# Fitting an antibody to a helical WXG100 protein

A phenylalanine sits on one of the target's helices, an aromatic ring in a site otherwise rich in glutamines and acidic side chains. The target is a WXG100 family type VII secretion target from Segatella copri, possibly just one domain of it, and the binder is an antibody Fv. All structures and binding outcomes here are computed by a model, and none is measured in the laboratory.

Target sequence: MANDSSMLNIDMVEQFGKNIANVSAQTLEIFSRLGQQLQTVNSVWNDDNYDNFQDNFEHNIMKKIQEVSAEMELFSDYIKKQCEIQRMYKANKYR

Starting design: VH: QVQLVQSGAEVKKPGASVKVSCKASGYTDLFAIMNWVRQATGQGLEWMGGMLPHAGTTGYAQKFQGRVTMTTNTAISTAYMELSSLRSEDTAVYYCVRISVFYSSSSGGNASVPWGQGTLVTVSS VL: QSVLTQPPSASGTPGQRVTISCSGSSSNIGSKDVSWYQQLPGTAPKLLIYSNKKRPSGVPDRFSGSKSGTSASLAIGGLQSEDEADYYCAAWDPSSLYLYVFGGGTRLTVL

Predicted structure:
């Protein structure tokens, strides 16, 4: 009866998707605090070399973290949708 | 280009609540904080609070702590500000504004701080 | 009282250079970047200067910003009648990731 399930534990898979979303959220908050600290560095280092450093740091670190976080949200959304589909499939199977 | 479109004007009685929406369109910066700022007629800008939408964390101005709630529905790119226990001095234009803790200016100097068009909330008996 | 202090008004004639000051503390302007916003009558504010001195695309180079210690300044060169607006300085406050402070605003009149 349950031998044809492609997702044996929907709740466990759903929880992993939620964990991905939580890690993404924490990552965004941690790096936002780092961005605030960069402004404090600007208060004691404020020449063209700092401006170049800031631009490179934002481009090479902050932008990449944003891209990683966006991909993690896509994976979380995918898992959520797969869990919804599996629940609907199992509900229809008993009808 | 990011655009912020807010819900329409509201008229409320003292003691009621109001919930203003702010829908973002275009590219979204995940590090941008959605802020709410109000302005009474002839007065300056007053920051009410902010939220990092994809982290779900908030910070409120002390003046509004306990009366304001900020939420988001990231699936439809919409932020909400709810202000309860309204008083006549809450009559103002309410703006949403996305303010980043850093600017992505390194990619071409194209920093952007989009503001919504404003929502007039009138509190009168 | 606003946390950031601005003169309530300023004026100039077309072609002049006008400076608007913004005074804060070591905890805001002294340690965080300053932004400037322009608000034309009946409209929402818009970003004029970010990161103390940088201009977003589309802002004329006659607008410039600077910061020294706990004070910031907006300068408008070649003043034009369309510059008649309210101007606000703003900065993050270090006590919270989300805390943002505005100046009281300066109403610029072009005579």
């Amino acid at each position: 009866m349950a031998n044809d399930s492609s997702m044996l534990n929907i709740d466990m898979v759903e929880q992993f998707g939620k964990n991905i979303a939580n890690v993404s959220a924490q990552t965004l908050e941690i790096f936002s605090r780092l961005g605030q600290q960069l402004q404090t560095v600007n208060s004691v280092w404020n020449d063209d070399n700092y401006d170049n450093f800031q631009d490179n740091f934002e481009h090479n670190i902050m932008k990449k973290i944003q891209e990683v976080s966006a991909e993690m949200e896509l994976f979380s959304d995918y898992i959520k949708k797969q869990c919804e589909i599996q629940r609907m499939y199992k509900a229809n199977k008993y009808r | 280009q990011v655009q912020l479109v807010q819900s329409g004007a509201e008229v409320k009685k003292p003691g009621a609540s109001v919930k203003v929406s702010c829908k973002a369109s275009g590219y979204t910066d995940l590090f941008a904080i959605m802020n709410w700022v109000r302005q009474a007629t002839g007065q300056g800008l007053e920051w009410m609070g902010g939220m990092l939408p994809h982290a779900g964390t908030t910070g409120y101005a002390q003046k509004f702590q306990g009366r304001v709630t900020m939420t988001t529905n990231t699936a439809i790119s919409t932020a909400y500000m709810e202000l309860s226990s309204l008083r006549s001095e809450d009559t103002a234009v309410y703006y949403c504004v996305r303010i980043s803790v850093f600017y992505s200016s390194s990619s071409g100097g194209n920093a952007s701080v989009p503001w919504g068009q404003g929502t007039l909330v009138t509190v009168s008996s | 009282q606003s946390v950031l202090t601005q003169p309530p008004s300023a004026s100039g004639t077309p072609g002049q250079r006008v400076t608007i000051s913004c005074s804060g503390s070591s905890s805001n302007i002294g340690s965080k970047d300053v932004s400037w916003y322009q608000q034309l009558p009946g409209t929402a504010p818009k970003l004029l200067i970010y990161s103390n001195k940088k201009r977003p695309s589309g802002v004329p180079d006659r607008f410039s910003g600077s910061k020294s210690g706990t004070s910031a300044s907006l300068a408008i060169g070649g003043l034009q009648s369309e510059d008649e607006a309210d101007y606000y300085c703003a900065a993050w406050d270090p006590s919270s990731l989300y805390l943002y402070v505005f100046g009281g605003g300066t109403r610029l009149t072009v005579l």

Binder residues are marked heavy or light and numbered sequentially along each chain, without an antibody numbering scheme. Each design is built from and compared with the reference, the best design so far, which is initially the starting one.

## CDR-L3 and other loops along the target's helices

Q: What does light Tyr98→Ser do in CDR-L3?

A: It brings a large predicted loss. The tyrosine only grazes target Glu29, yet with serine the model cannot place the antibody with confidence. So slight a contact does not explain the result, and the ring may instead support the binder's own loop.

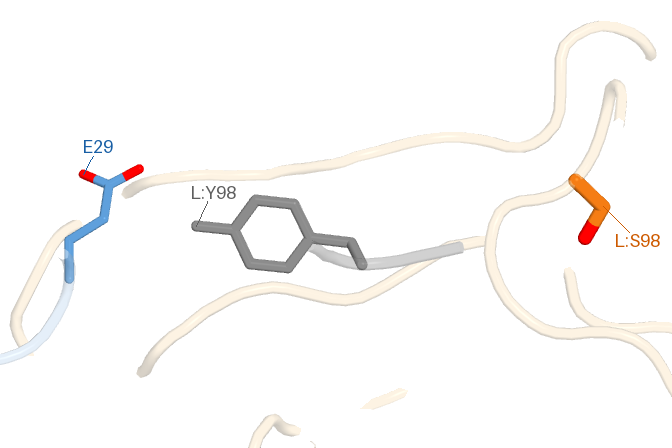
Light Tyr98→Ser near target Glu29, laid onto the reference pose, with the old side chain gray, the new one orange and target residues blue. These views use one predicted model apiece and draw its polar contacts as dashes; only those that persist from model to model count as bonds in the text.

Q: How does heavy Leu30→Phe + light Leu97→Asp fare?

A: Predicted binding is much weaker, and no reliable pose emerges. In the reference, heavy Leu30 in CDR-H1 rests against target Leu28, Gln66 and Ala70, while light Leu97 covers target Glu29, Ser32, Arg33 and Gln36. An aspartate near that glutamate could be repelled, but the effects of these swaps cannot be separated.

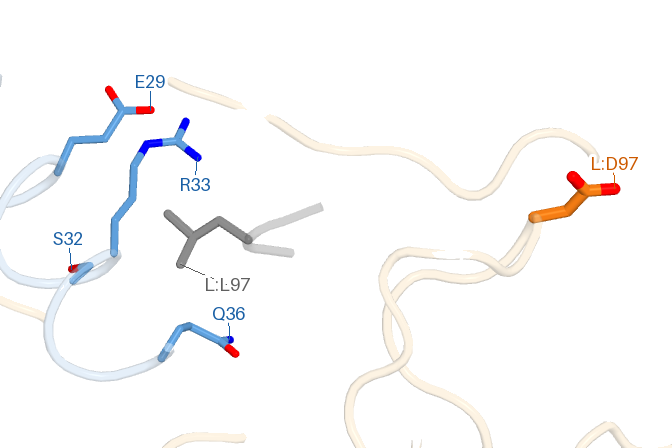
Light Leu97→Asp overlaid on the reference pose, with target Glu29, Ser32, Arg33 and Gln36.

Q: What follows from light Lys32→Thr + Leu97→Pro, in CDR-L1 and CDR-L3?

A: Predicted binding is about the same, so the reference stays. Light Lys32 hydrogen-bonds to the backbone of target Gln36 and lies against Gln39, whereas threonine only brushes target Gln39 and Thr40. Proline keeps no steady hold on the leucine's patch. These contacts therefore look dispensable, at least in this pairing.

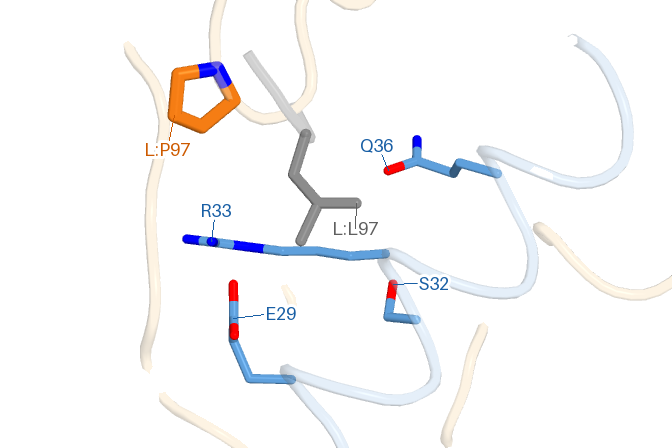
Light Leu97→Pro with target Glu29, Ser32, Arg33 and Gln36.

Q: What about light Tyr98→Glu?

A: The calculation strongly disfavors it and finds no trustworthy pose. A negative charge beside target Glu29 could be unwelcome, but neutral serine also gives a large predicted loss. Removal of the tyrosine is the simpler shared explanation.

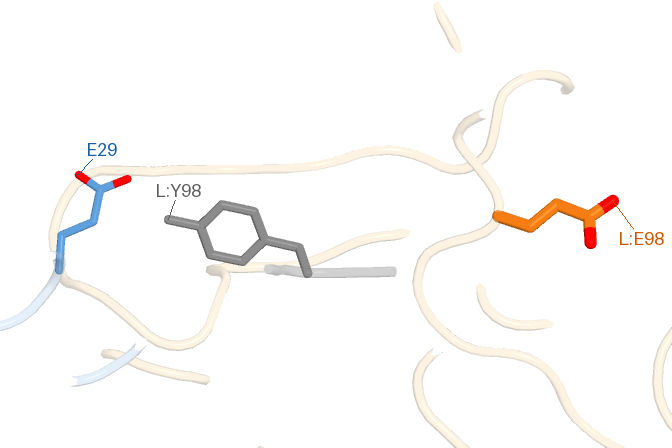
Light Tyr98→Glu near target Glu29, laid onto the reference pose.

## The heavy and light CDR1 loops and their surroundings

Q: What does heavy Leu30→Gln + light Ser31→Ala do?

A: Predicted binding holds level. Glutamine fills the leucine's place against target Leu28, Gln66 and Ala70, suggesting that a polar side chain with enough reach can serve here. The backbone hydrogen bond to target Gln66 passes from heavy position 30 to heavy Thr28. Light Ala31 keeps the serine's bonding to target Thr40, which runs through the binder's backbone and needs no serine hydroxyl.

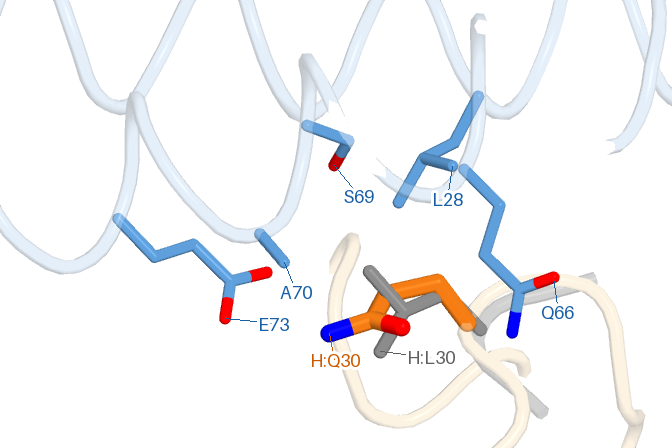
Heavy Leu30→Gln with target Leu28, Gln66, Ser69, Ala70 and Glu73.

Q: And light Ser31→Ile alone?

A: There is no clear predicted change. Isoleucine preserves the backbone hydrogen bonding to target Thr40 and adds side-chain packing against it. The position appears to accept either small or bulky residues, and extra contact is not automatically a benefit.

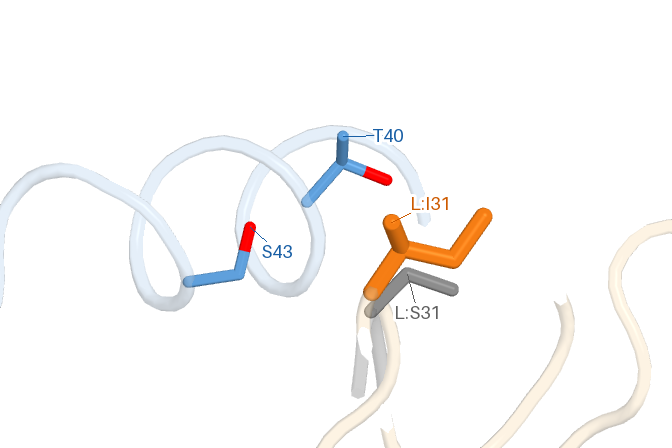
Light Ser31→Ile with target Thr40 and Ser43.

Q: How does heavy Ser106→Ala + light Asn52→Tyr, in CDR-H3 and CDR-L2, compare?

A: The calculation has no real preference. Heavy position 106 skims target His59 with either residue, and light Tyr52 skims target Asn42 and Asn46 where asparagine reaches only the former. Both positions seem peripheral. Nearby, light Ser31 loses its backbone-to-backbone bond with target Thr40, and light Asp33 its backbone bond to target Gln39, at no evident net cost.

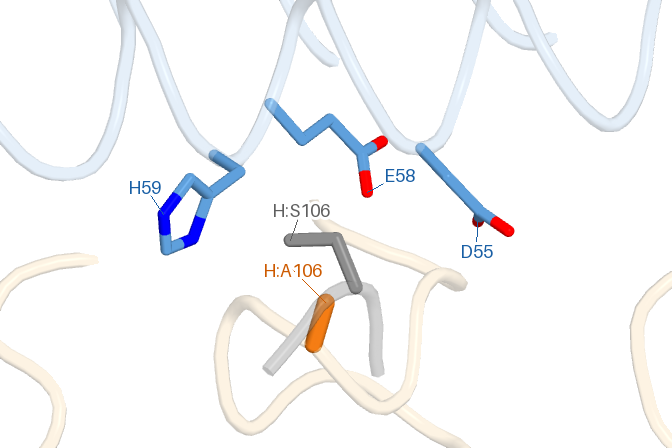
Heavy Ser106→Ala with target Asp55, Glu58 and His59.

Q: What comes of heavy Phe31→Trp + light Asp33→Glu?

A: This design is predicted to bind more weakly, and its pose is uncertain. Heavy Phe31 nestles among target Leu28, Phe31, Ser32, Met62, Ile65 and Gln66, a largely hydrophobic pocket that suits a phenyl ring. Light Asp33 hydrogen-bonds to target Asn42 and, through its backbone, to Gln39. Both swaps add size, so either could crowd its surroundings.

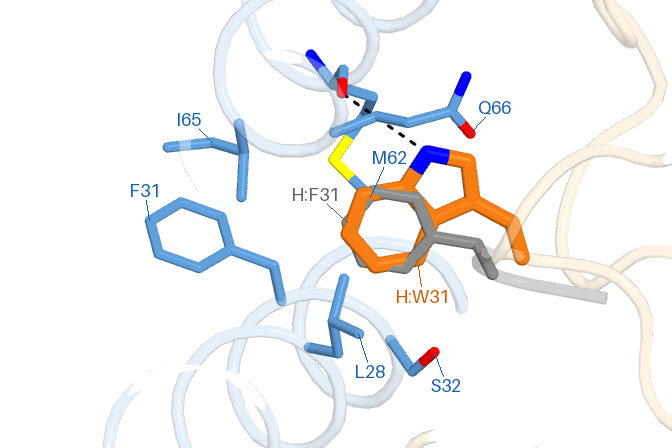
Heavy Phe31→Trp with target Leu28, Phe31, Ser32, Met62, Ile65 and Gln66.

## CDR-H3 and the loops around it

Q: What does heavy Phe102→Leu do in CDR-H3?

A: It gives a predicted gain, and this design becomes the reference. Leucine lies against target Glu58 and Met62, just as phenylalanine does, while neighboring heavy Tyr103 gains a backbone hydrogen bond to target Glu58. A smaller side chain, still hydrophobic enough for the methionine, may let the loop settle more comfortably.

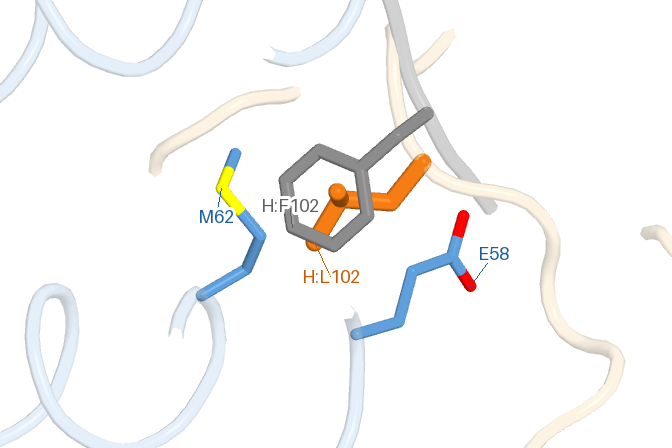
Heavy Phe102→Leu with target Glu58 and Met62.

Q: With heavy Leu102 carried forward, what does light Asp33→Pro do?

A: Predicted binding is essentially unchanged. Proline stays against target Gln39 but gives up the hydrogen bonds to it and to target Asn42. Light Ser31 and Lys32 also lose contacts. Meanwhile, heavy Ser104 comes to rest on target Gln54 and Asp55, and heavy Ser106 hydrogen-bonds to target Asp55, so CDR-H3 may make up for what CDR-L1 surrenders.

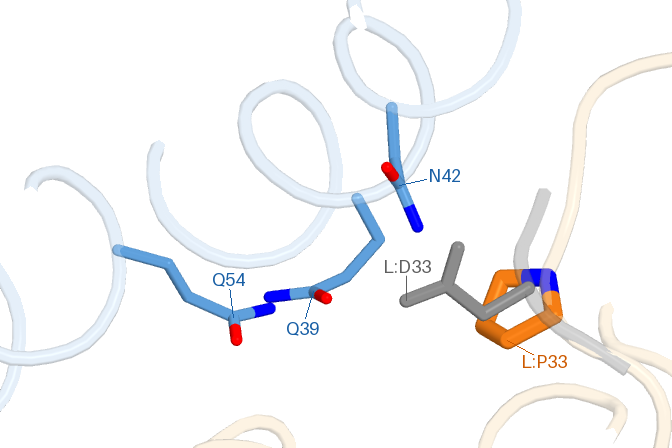
Light Asp33→Pro with target Gln39, Asn42 and Gln54.

Q: How does light Tyr98→Gly fare?

A: It is predicted to diminish binding. The faint touch on target Glu29 disappears, and light Trp92 and Leu97 both let go of target Gln36. This spread to neighboring residues supports the inference that the tyrosine holds CDR-L3 in shape, a job that serine and glutamate would also do poorly.

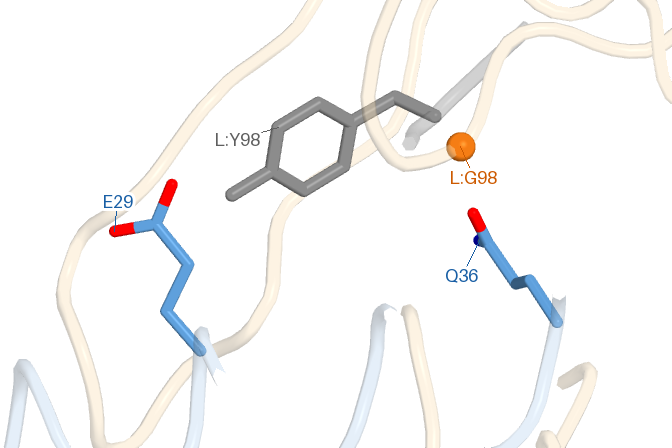
Light Tyr98→Gly with target Glu29 and Gln36.

Q: What is the effect of heavy Leu52→Arg + Val101→Pro?

A: The predicted loss is large, and the model settles on no dependable pose. Heavy Leu52 in CDR-H2 lies against target Leu28 and Glu29, and heavy Val101 against target Ser32 and Gln36. Arginine might pair with the glutamate but would bring bulk and charge to the target's leucine, while proline could distort CDR-H3. Either swap could be responsible.

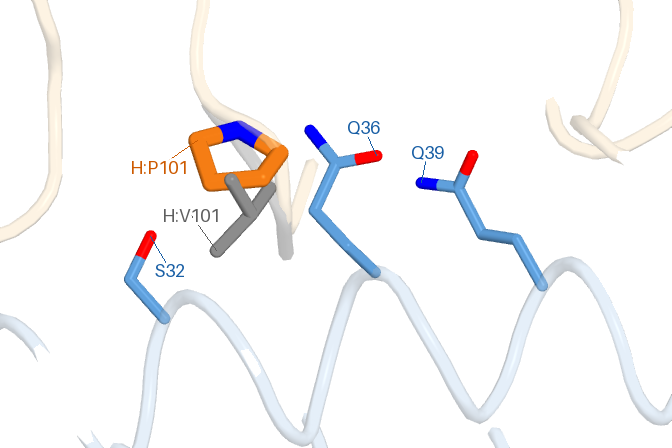
Heavy Val101→Pro with target Ser32, Gln36 and Gln39.

Q: What about light Leu97→Ile + Tyr98→Pro?

A: The design is predicted to bind far more weakly and cannot be placed confidently. In this reference, light Leu97 meets target Ser32, Arg33 and Gln36, and light Tyr98 grazes target Glu29. Isoleucine is a modest change, so the earlier designs make loss of the tyrosine the likelier cause, though the pair does not prove it.

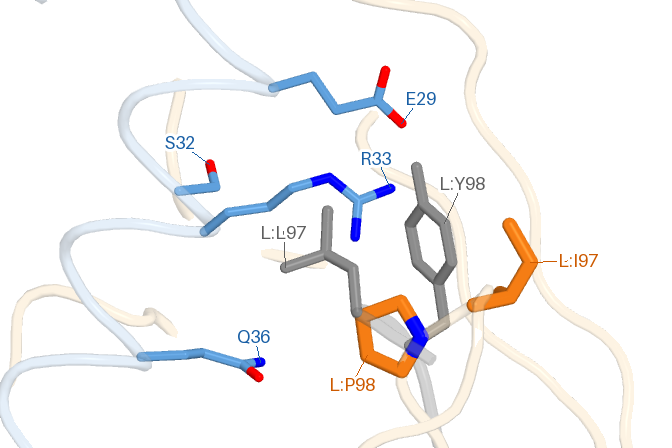
Light Leu97→Ile + Tyr98→Pro overlaid on the reference pose, with target Glu29, Ser32, Arg33 and Gln36.

Q: How does heavy Leu52→Tyr + Ser106→Pro compare?

A: It is strongly disfavored by the calculation, with no convincing pose. Tyrosine may be too large for the leucine's place against target Leu28 and Glu29. Heavy Ser106 only skims target His59 and Lys63, but proline there could bend the loop. As with the arginine design, an accompanying proline prevents a verdict on heavy position 52 alone.

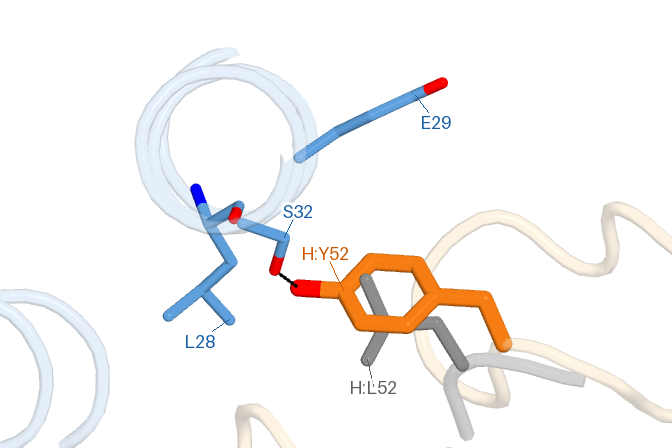
Heavy Leu52→Tyr with target Leu28, Glu29 and Ser32.

## The patches around target Gln66 and Gln39

Q: What does heavy Leu30→Tyr + Tyr103→Pro do?

A: The pair is predicted to boost binding, and both swaps enter the reference. Heavy Tyr30 keeps the leucine's packing on target Leu28, Gln66 and Ala70 and its backbone bond to Gln66, though not its contact with target Ser69. Heavy Pro103 stays against target Gln54 and reaches Leu38, giving up the backbone bond to target Glu58. Heavy Ala55 also gains contact with target Leu28. Added nonpolar packing and a stiffer CDR-H3 are plausible reasons, but neither swap can take the credit alone.

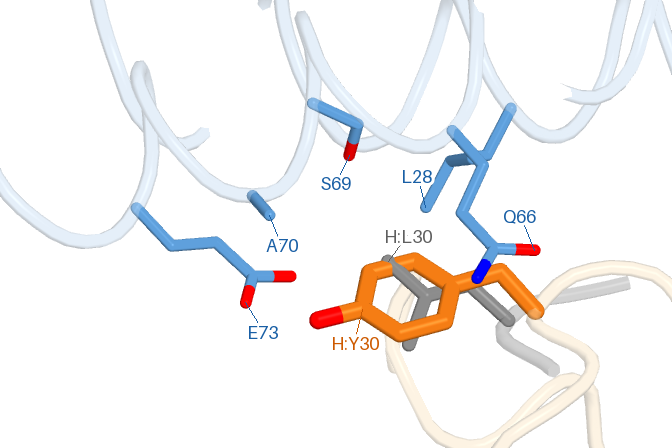
Heavy Leu30→Tyr with target Leu28, Gln66, Ser69, Ala70 and Glu73.

Q: From this reference, what does heavy Tyr30→Thr do?

A: Predicted binding is weaker. Threonine retains the contacts with target Leu28 and Gln66, and even adds a side-chain hydrogen bond to Gln66, but it falls short of target Ala70. Covering the whole patch seems to matter more than the added bond.

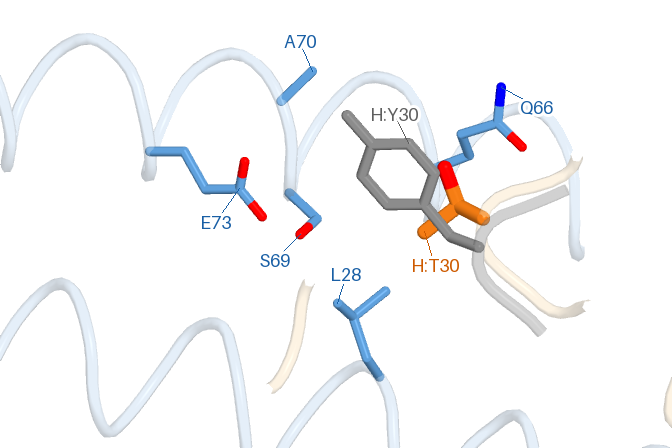
Heavy Tyr30→Thr with target Leu28, Gln66, Ser69, Ala70 and Glu73.

Q: What follows from light Asp33→Asn?

A: The prediction barely moves, and the reference stands. Asparagine keeps the packing and backbone bond with target Gln39 but loses the hydrogen bond to target Asn42. Heavy Pro103 now touches target Gln39, and the backbone of heavy Ser104 bonds to target Glu58. Together with the proline swap at light position 33, this suggests that the aspartate's charge is not required.

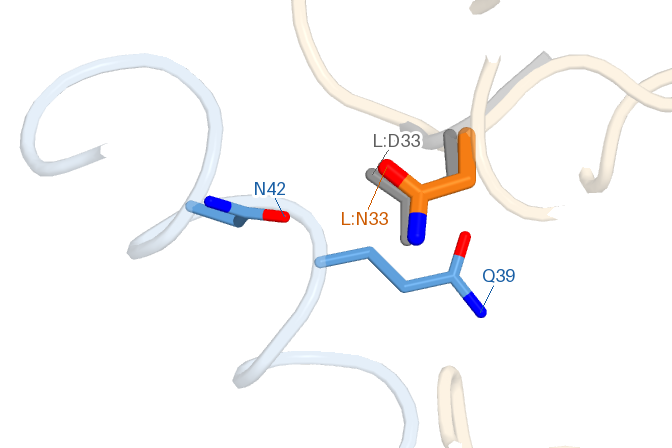
Light Asp33→Asn with target Gln39 and Asn42.

Q: And heavy Tyr30→Ile?

A: The result is a predicted loss. Isoleucine touches target Leu28 and Gln66 but misses Ala70 and lacks the backbone bond to Gln66. Like threonine, it branches close to the backbone, whereas leucine, glutamine and tyrosine branch farther out and all reach target Ala70. Shape and reach appear to count for more than hydrophobicity alone.

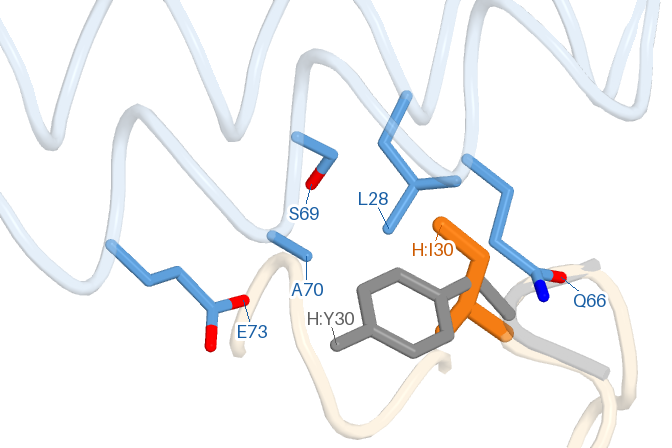
Heavy Tyr30→Ile with target Leu28, Gln66, Ser69, Ala70 and Glu73.

## The whole interface

The best design overall carries heavy Leu30→Tyr + Phe102→Leu + Tyr103→Pro, with the light chain unchanged. It is predicted to bind much more tightly than the starting design, although confidence in its modelled interface is only moderate.

Final design: VH: QVQLVQSGAEVKKPGASVKVSCKASGYTDYFAIMNWVRQATGQGLEWMGGMLPHAGTTGYAQKFQGRVTMTTNTAISTAYMELSSLRSEDTAVYYCVRISVLPSSSSGGNASVPWGQGTLVTVSS VL: QSVLTQPPSASGTPGQRVTISCSGSSSNIGSKDVSWYQQLPGTAPKLLIYSNKKRPSGVPDRFSGSKSGTSASLAIGGLQSEDEADYYCAAWDPSSLYLYVFGGGTRLTVL

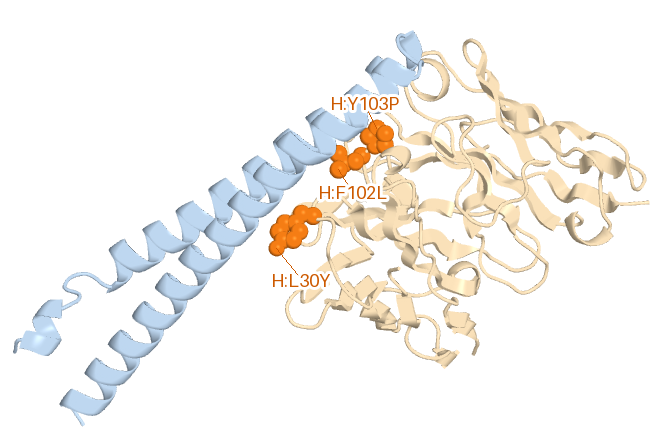
The whole final complex, with the target pale blue, the binder pale orange and the side chains that differ from the start as orange spheres.

The predictions favor close nonpolar packing around target Leu28, Phe31, Met62 and Ile65. Heavy Phe31 fills that pocket, and heavy position 30 does best with a side chain that reaches target Ala70, such as tyrosine, rather than threonine or isoleucine. In CDR-H3, leucine is favored over phenylalanine at heavy position 102, against target Glu58 and Met62. Heavy Pro103 fits by target Leu38 and Gln54, though its benefit is seen only together with heavy Tyr30.

On the light chain, the predictions favor keeping Tyr98, which hydrogen-bonds to target Glu29 in the final model and probably supports its loop. Every design that replaces it shows a predicted loss. Light positions 31 to 33, facing target Gln39, Thr40 and Asn42, accept varied side chains with little predicted effect.

The evidence on what else to avoid comes only from paired swaps. It counsels caution with larger residues at heavy positions 31 and 52, proline at heavy positions 101 and 106, and an acidic residue at light position 97, close to target Glu29.